# Designing an antibody Fv against a RidA family protein

The target is a RidA family protein from Pseudomonadota: MTMPIPSNPPTVSPPVGAYSHVVQVKAGSDLFYIAGQVGLTPEGVLPASLEEQAEQAFANIARILTAEGMTAANLVKLNLYIVMGHPAATVRAARIKALGADIKAASTLVYVPQLVEPKYLVEVEAVAAR

The starting Fv, numbered sequentially along each chain: VH: QVQLQESGPGLVAPSQSLSITCTVSGFSLTSYALNWVRQPPGKGLEWLGMITVSGKTFYNSALKSRLSISKDNSKSQVFLKMNSLHTDDTARYYCARADYAAMAYWGQGTTVTVSS VL: DIVLTQSPASLSASVGETVTITCRASGNVYNALAWYQQKQGKSPQLLVYYTNNLLDGVPSRFSGSGSGTQYSLKINSLQPDDFGSYYCQHLNVPRTFGGGTKLEIK

In silico complex, binder last:
Amino acid sequence: MTMPIPSNPPTVSPPVGAYSHVVQVKAGSDLFYIAGQVGLTPEGVLPASLEEQAEQAFANIARILTAEGMTAANLVKLNLYIVMGHPAATVRAARIKALGADIKAASTLVYVPQLVEPKYLVEVEAVAAR
Amino acid sequence: QVQLQESGPGLVAPSQSLSITCTVSGFSLTSYALNWVRQPPGKGLEWLGMITVSGKTFYNSALKSRLSISKDNSKSQVFLKMNSLHTDDTARYYCARADYAAMAYWGQGTTVTVSS
Amino acid sequence: DIVLTQSPASLSASVGETVTITCRASGNVYNALAWYQQKQGKSPQLLVYYTNNLLDGVPSRFSGSGSGTQYSLKINSLQPDDFGSYYCQHLNVPRTFGGGTKLEIK
Repeated sequence: MTMPIPSNPPTVSPPVGAYSHVVQVKAGSDLFYIAGQVGLTPEGVLPASLEEQAEQAFANIARILTAEGMTAANLVKLNLYIVMGHPAATVRAARIKALGADIKAASTLVYVPQLVEPKYLVEVEAVAAR
Repeated sequence: QVQLQESGPGLVAPSQSLSITCTVSGFSLTSYALNWVRQPPGKGLEWLGMITVSGKTFYNSALKSRLSISKDNSKSQVFLKMNSLHTDDTARYYCARADYAAMAYWGQGTTVTVSS
Repeated sequence: DIVLTQSPASLSASVGETVTITCRASGNVYNALAWYQQKQGKSPQLLVYYTNNLLDGVPSRFSGSGSGTQYSLKINSLQPDDFGSYYCQHLNVPRTFGGGTKLEIK
């Protein structure tokens, strides 16, 4: 198993949060492209609040990683999409709860006008490697 | 409800092979990876290895040459094989399902004694 | 392979006391660390995953903390049900357990 290699080149200002500027994946690694996860439970239930949806979306990422023998340390890239008007801090807290505080993945967080269904408040997609 | 149950030989002679079956219910082996752990009498836990949903296996580095993990998804069974047994392999053997990479569900374990 | 060193190996304490068990890793485990409780004659039970996340149903008197190579499990206001053995485990493959801490009633 080969872990992704995070780094922060000193010629760029330090990360302002829990992420790395660059994550290198070595040749010969298995790459896992993880489809966007919304706050649906395994039973197909969608919680109403942003907090619960974000916790569930990241829990879904963690469960997918576990199924293939990975942890959050195997994450290469996270993309977080939050519906405008909802606090990003709540989504970051949910990420820490599900994936731990020491996340080294490269990360992009953006606000969007709407996800594919209006009831979805957050979506998280990921790339992992091992 | 999630259940895991180990079934093994009980007593095995040194130099022989150990085979243990973990039978699961309440979930599918196409959805969850499975881990093997052992515990010698009066001692701590030792992770042996795992098999992923896709069938990829990972092993404890010190034991890798003697271990083989396989599964049959249709029978809901995971198999542990260990070759060239020593008396030091006497232990309780567990299978466990991981959630968040941590082992949230454990079988009751089965005791294997390696003795002449 | 990552080696986990737990301390202390054994600990005596009274009901109502607060105890802390430590787990030191030989390399960075990226917060991928779990804590288990095992009562004599029983299977291990997961308490904490990813350093500080309590499994549902675990009493809030349990808390985990740490980063990098240094991790702790704290048990506030010990109850009779809390006595037993405790193990840390890092969750990156290949996984390893700490040597265990036996928590005994004083």

Every complex here is a computed model, and every binding outcome is predicted from it rather than measured.

## 1. Proline, aspartate and threonine

Problem: Heavy S54 hydrogen-bonds to target E68, while light N31 and V93 rest against target D102 and M1. What does heavy S54->P + light N31->D + light V93->T do?

Solution: Predicted affinity is far lower, so the starting design remains the incumbent, the best so far. No reliable pose emerges. Losing the serine hydroxyl or placing an acid beside target D102 could each contribute.

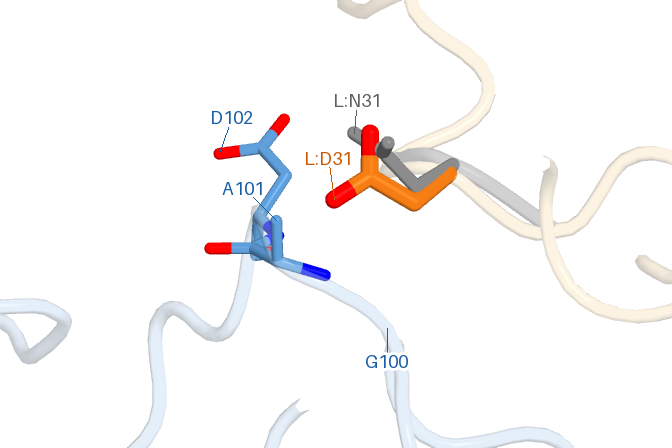
Light N31->D laid onto the earlier pose near target G100, A101 and D102, with the old side chain gray, the new one orange and target residues blue. The close-ups each come from a single predicted structure, whose polar contacts are dashed; only those that persist from model to model count as bonds in the text.

## 2. Glutamine at heavy 50

Problem: Heavy M50 lies against target G69. How does the more polar M50->Q fare?

Solution: Predicted affinity is about the same, and methionine stays. Glutamine only grazes G69, and light N53 stops packing against target K97, suggesting that neither contact is decisive.

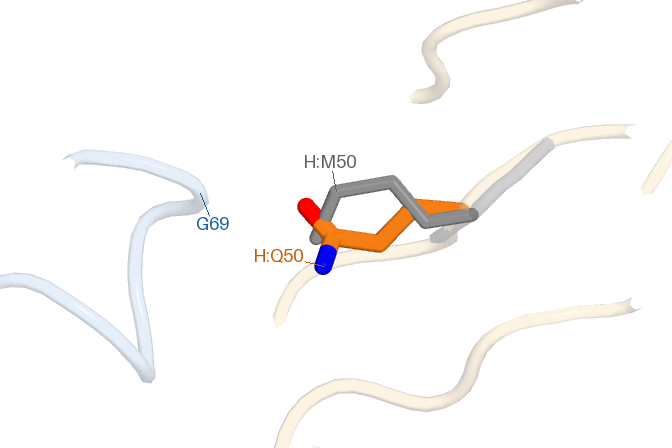
Heavy M50->Q beside target G69.

## 3. Two aromatic replacements

Problem: Heavy K56 sits near the like-charged target R130, and light Y30 meets target A73 and K104. What follows from heavy K56->Y + light Y30->F?

Solution: The variant is dropped with much lower predicted affinity. Its placement on the target is uncertain, so contacts cannot show which replacement is responsible.

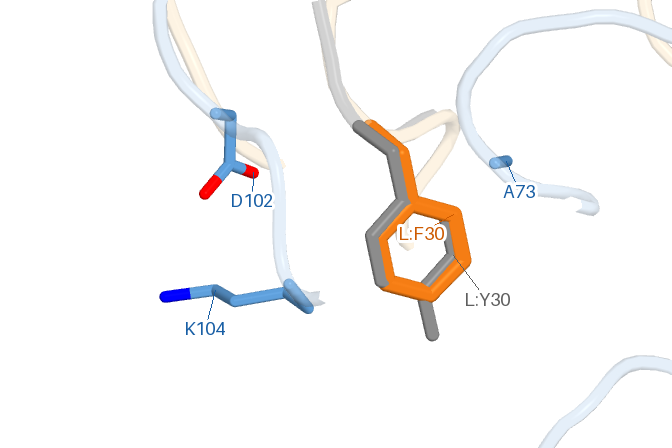
Light Y30->F with target A73, D102 and K104.

## 4. Arginine, serine and glutamine

Problem: Heavy K56 neighbors target R130, heavy D99 brushes target T66, and light V93 contacts target M1. What about heavy K56->R + heavy D99->S + light V93->Q?

Solution: Predicted affinity falls steeply, and the incumbent stands. Arginine keeps the positive charge, but without a dependable pose the cause is unresolved.

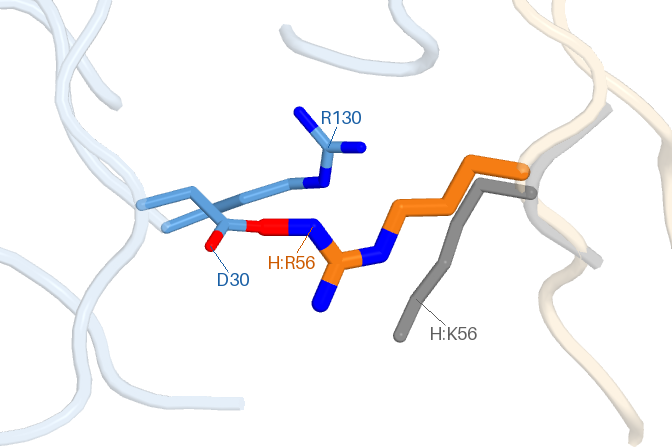
Heavy K56->R with target D30 and R130.

## 5. Polar side chains in CDR-H2

Problem: Heavy V53 packs against target A67 and E68 and shares a backbone hydrogen bond with A67. Heavy F58 covers target M1 and R130. How does heavy V53->R + F58->N compare?

Solution: It has far lower predicted affinity and is discarded. The model finds no convincing pose, perhaps because hydrophobic packing is given up at both positions.

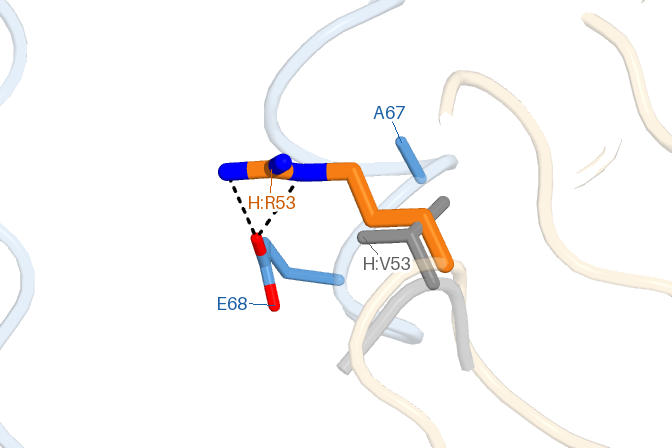
Heavy V53->R beside target A67 and E68.

## 6. Arginine at light 31

Problem: Light N31 rests on the acidic target D102. What happens with the positively charged N31->R?

Solution: Predicted affinity is lower, so asparagine stays. Arginine lies against target A101 and D102 without forming a salt bridge, so its bulk may bring little in return.

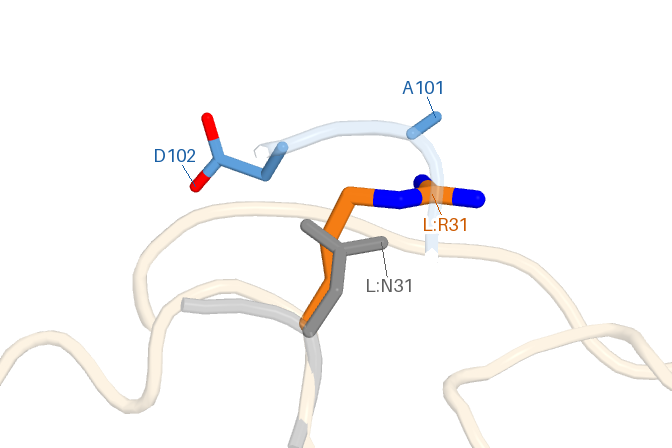
Light N31->R next to target A101 and D102.

## 7. Heavy positions 31 and 99

Problem: Heavy S31 and D99 only skim target A67 and T66, respectively. Does heavy S31->I + D99->S matter?

Solution: It does: predicted affinity is much lower, and neither replacement is kept. Isoleucine still only skims A67, serine has no lasting contact, and light Y50 gains packing against target A98. These small shifts do not explain the loss.

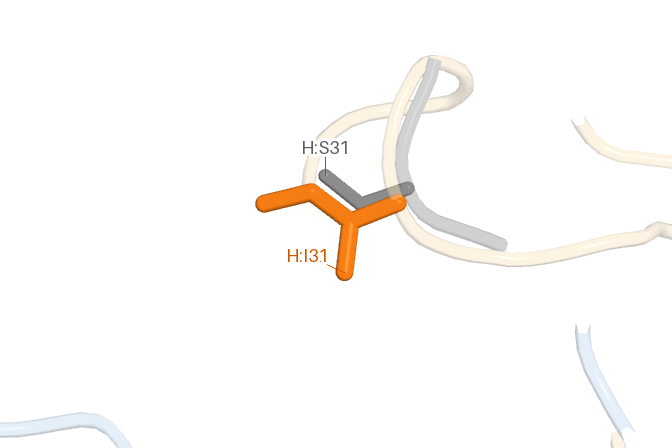
Heavy S31->I, with no target residue near enough to draw.

## 8. Asparagine, glutamate and leucine

Problem: Heavy S54 hydrogen-bonds to target E68, and light Y30 contacts target A73 and K104. Light Y50 spans target T71, A72, L99 and G100, hydrogen-bonding to the A72 backbone. What comes of heavy S54->N + light Y30->E + light Y50->L?

Solution: A large drop in predicted affinity leaves the incumbent in place. Asparagine preserves the E68 bond, but glutamate hardly reaches the target and leucine retains only L99. Thinner light-chain packing is a plausible cause, though no replacement is tested alone.

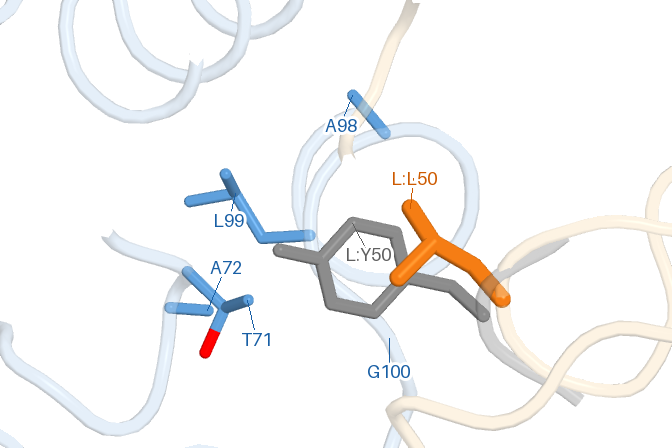
Light Y50->L among target T71, A72, A98, L99 and G100.

## 9. Serine at heavy 100

Problem: Heavy Y100, in CDR-H3, leans on the helical target residues A59 and A62. What does Y100->S change?

Solution: The variant has lower predicted affinity and is set aside. Serine merely grazes target R63 and T66, and is probably too short and polar to cover the alanines.

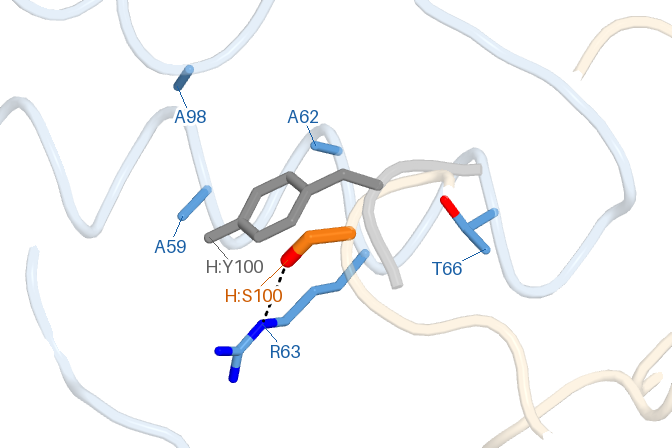
Heavy Y100->S with target A59, A62, R63, T66 and A98.

## 10. Valine, histidine and alanine

Problem: Heavy L34 and light L55 have no regular contact with the target, and heavy D99 brushes target T66. How does heavy L34->V + heavy D99->H + light L55->A do?

Solution: Predicted affinity is far lower, and the incumbent holds. There is no trustworthy pose to inspect, though these positions might help shape the binding loops.

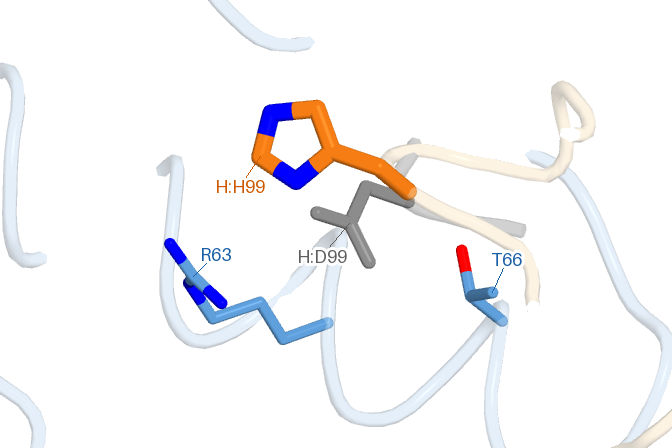
Heavy D99->H near target R63 and T66.

## 11. Serine at light 31

Problem: Light N31, in CDR-L1, packs against D102 in a target loop. What is the effect of N31->S?

Solution: Predicted affinity is higher, making this the new incumbent. Serine sits against target G100 and hydrogen-bonds to D102 through both side chain and backbone. The backbone of light framework residue G68 also bonds to D102, although heavy A33 loses its packing with target A67. A small polar residue seems to let the loop settle closer.

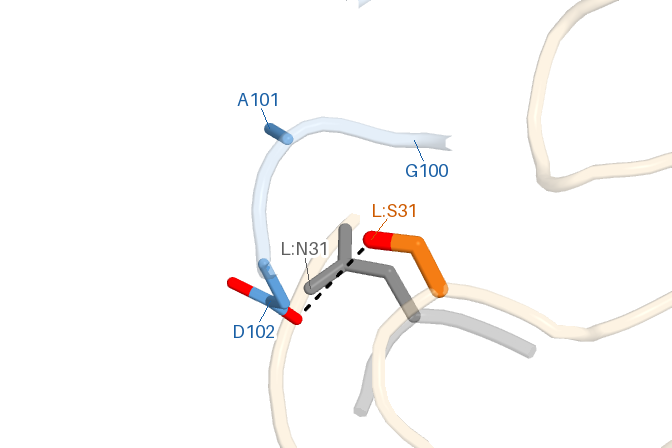
Light N31->S beside target G100, A101 and D102.

## 12. Histidine and asparagine

Problem: Heavy D99 skims target T66, while light S31 now engages target G100 and D102. Where does heavy D99->H + light S31->N lead?

Solution: It leads to much lower predicted affinity and no reliable pose, so both are rejected. Reverting the serine likely costs something. Every variant replacing heavy D99 has also fared badly, though always alongside other replacements.

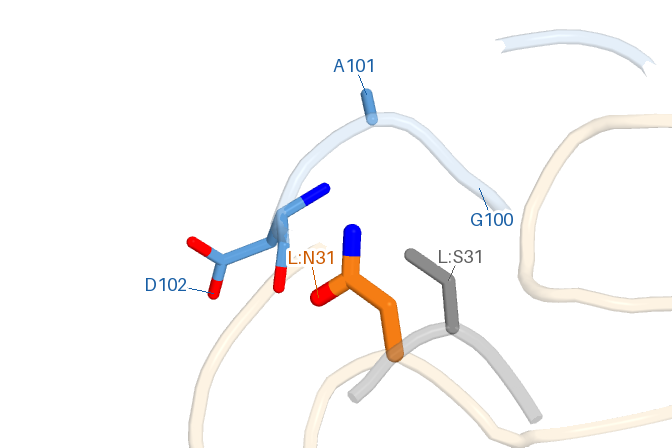
Light S31->N with target G100, A101 and D102.

## 13. Both CDR3 loops

Problem: In the incumbent, heavy Y100 only brushes target R63 and T66, and light L91 just reaches target T71. What does heavy Y100->L + light L91->A bring?

Solution: Far higher predicted affinity carries both replacements forward. Leucine packs against target A59 and R63, and its backbone hydrogen-bonds to T66, while alanine remains marginal at T71. Heavy A33 and D99 gain packing with target A67 and R63, and light N53 bonds to target K97, though light Y50 stops packing against target A72. Leucine may fit the helix more snugly, but alanine could share the credit.

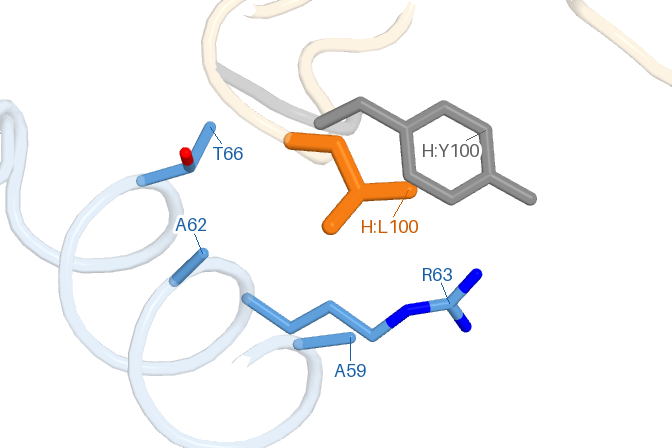
Heavy Y100->L with target A59, A62, R63 and T66.

## 14. Histidine at heavy 56

Problem: Heavy K56 lies against target R130, and both are positive. How does K56->H compare?

Solution: Predicted affinity is essentially unchanged, and lysine stays. Histidine keeps the packing and adds a hydrogen bond to R130, which suggests the like charges cost little to begin with.

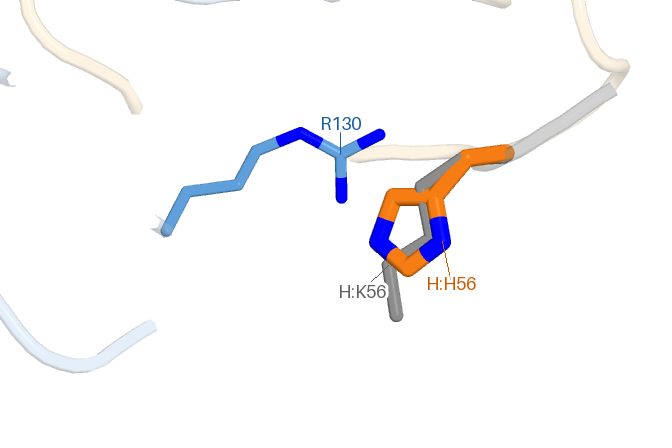
Heavy K56->H beside target R130.

## 15. Three light-chain replacements

Problem: Light Y50 contacts target L99 and hydrogen-bonds to the target A72 backbone. Light N52 grazes target K97, and light V93 rests on target M1. What results from light Y50->I + N52->S + V93->Q?

Solution: The variant becomes the incumbent, with higher predicted affinity. Isoleucine packs against target A98 and L99, serine makes no steady contact, and glutamine hydrogen-bonds to the target G69 backbone. The A72 bond goes, as does a bond from light N53 to K97. The new contacts may outweigh those losses, but the contributions cannot be separated.

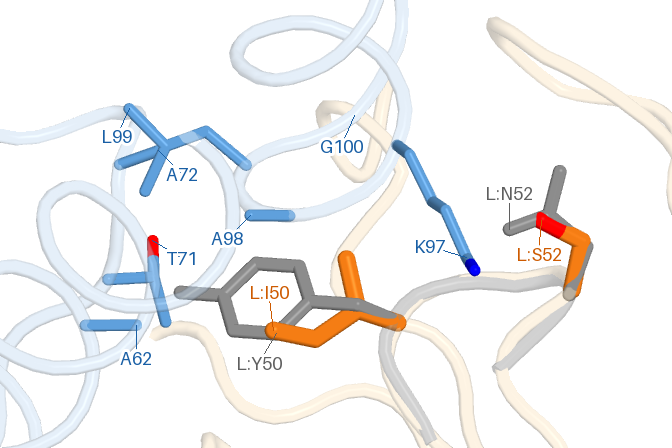
Light Y50->I + N52->S with target A62, T71, A72, K97, A98, L99 and G100.

## 16. Aspartate at light 50

Problem: Light I50 sits against target A98 and L99. What does I50->D do there?

Solution: Predicted affinity is lower, so isoleucine is retained. Aspartate scarcely reaches A98, and light S31 loses its bond to the target A101 backbone and its own backbone bond to target D102. A charge probably suits this nonpolar patch poorly and unsettles the neighboring loop.

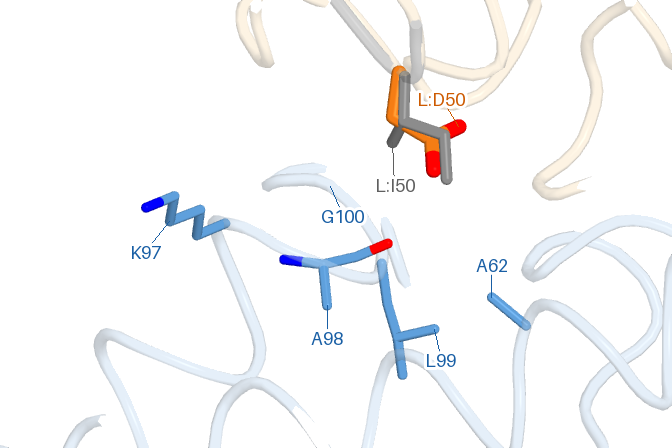
Light I50->D near target A62, K97, A98, L99 and G100.

## 17. Lysine at heavy 54

Problem: Heavy S54 hydrogen-bonds to the acidic target E68. What happens with S54->K?

Solution: Predicted affinity holds about level, and serine stays. Lysine packs against E68 and forms a salt bridge, but heavy M50 and V53 lose packing with target G69 and E68, possibly cancelling the gain.

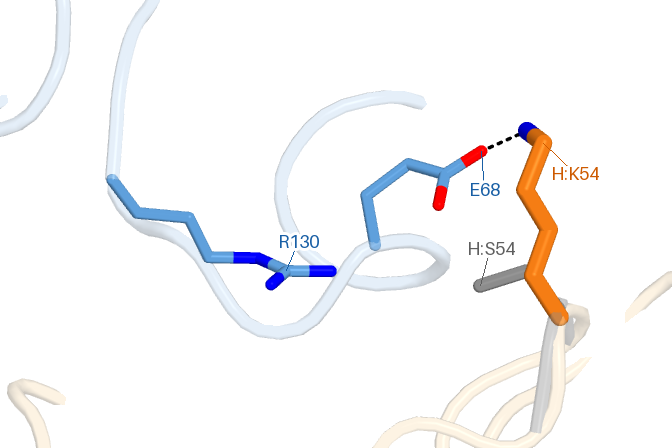
Heavy S54->K with target E68 and R130.

## What this target wants

The best design is variant 15, with far higher predicted affinity than the start. It carries heavy Y100->L and light N31->S + Y50->I + N52->S + L91->A + V93->Q.

Its sequence: VH: QVQLQESGPGLVAPSQSLSITCTVSGFSLTSYALNWVRQPPGKGLEWLGMITVSGKTFYNSALKSRLSISKDNSKSQVFLKMNSLHTDDTARYYCARADLAAMAYWGQGTTVTVSS VL: DIVLTQSPASLSASVGETVTITCRASGNVYSALAWYQQKQGKSPQLLVYITSNLLDGVPSRFSGSGSGTQYSLKINSLQPDDFGSYYCQHANQPRTFGGGTKLEIK

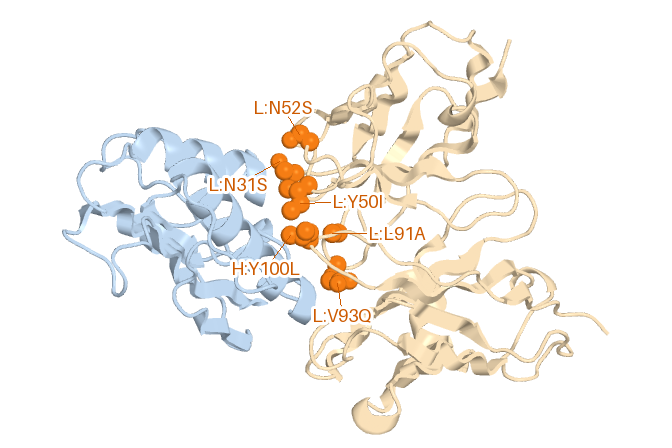
The final complex, with the target pale blue, the binder pale orange and side chains that differ from the start as orange spheres.

Along the target helix, the predictions favor a hydrophobic residue at heavy 100 against target A59 and R63, with leucine faring best in the company of light A91. They also favor keeping heavy D99, which ends up in a salt bridge with target R63. The backbones of heavy A101 and V53 bond to target T66 and A67, polar heavy T52 and S54 hold target E68, and aromatic heavy F58 covers target R130.

On the light chain, the clearest predicted preference is a small hydrogen-bonding serine at 31, facing target G100 to D102. Light 50 favors a nonpolar side chain against target A98 and L99. Light Y30 supplies packing at target A73, while the amides of light N92 and Q93 suit target T71 and the G69 backbone.

The predictions argue against arginine at light 31, aspartate at light 50 and serine at heavy 100. Replacing heavy V53, F58, D99 or light Y30 also looks risky, though that evidence comes only from combined replacements. Adding a salt bridge at heavy 54 or removing the like charge at heavy 56 leaves predicted affinity about the same, so close fit appears to matter more here than charge matching alone.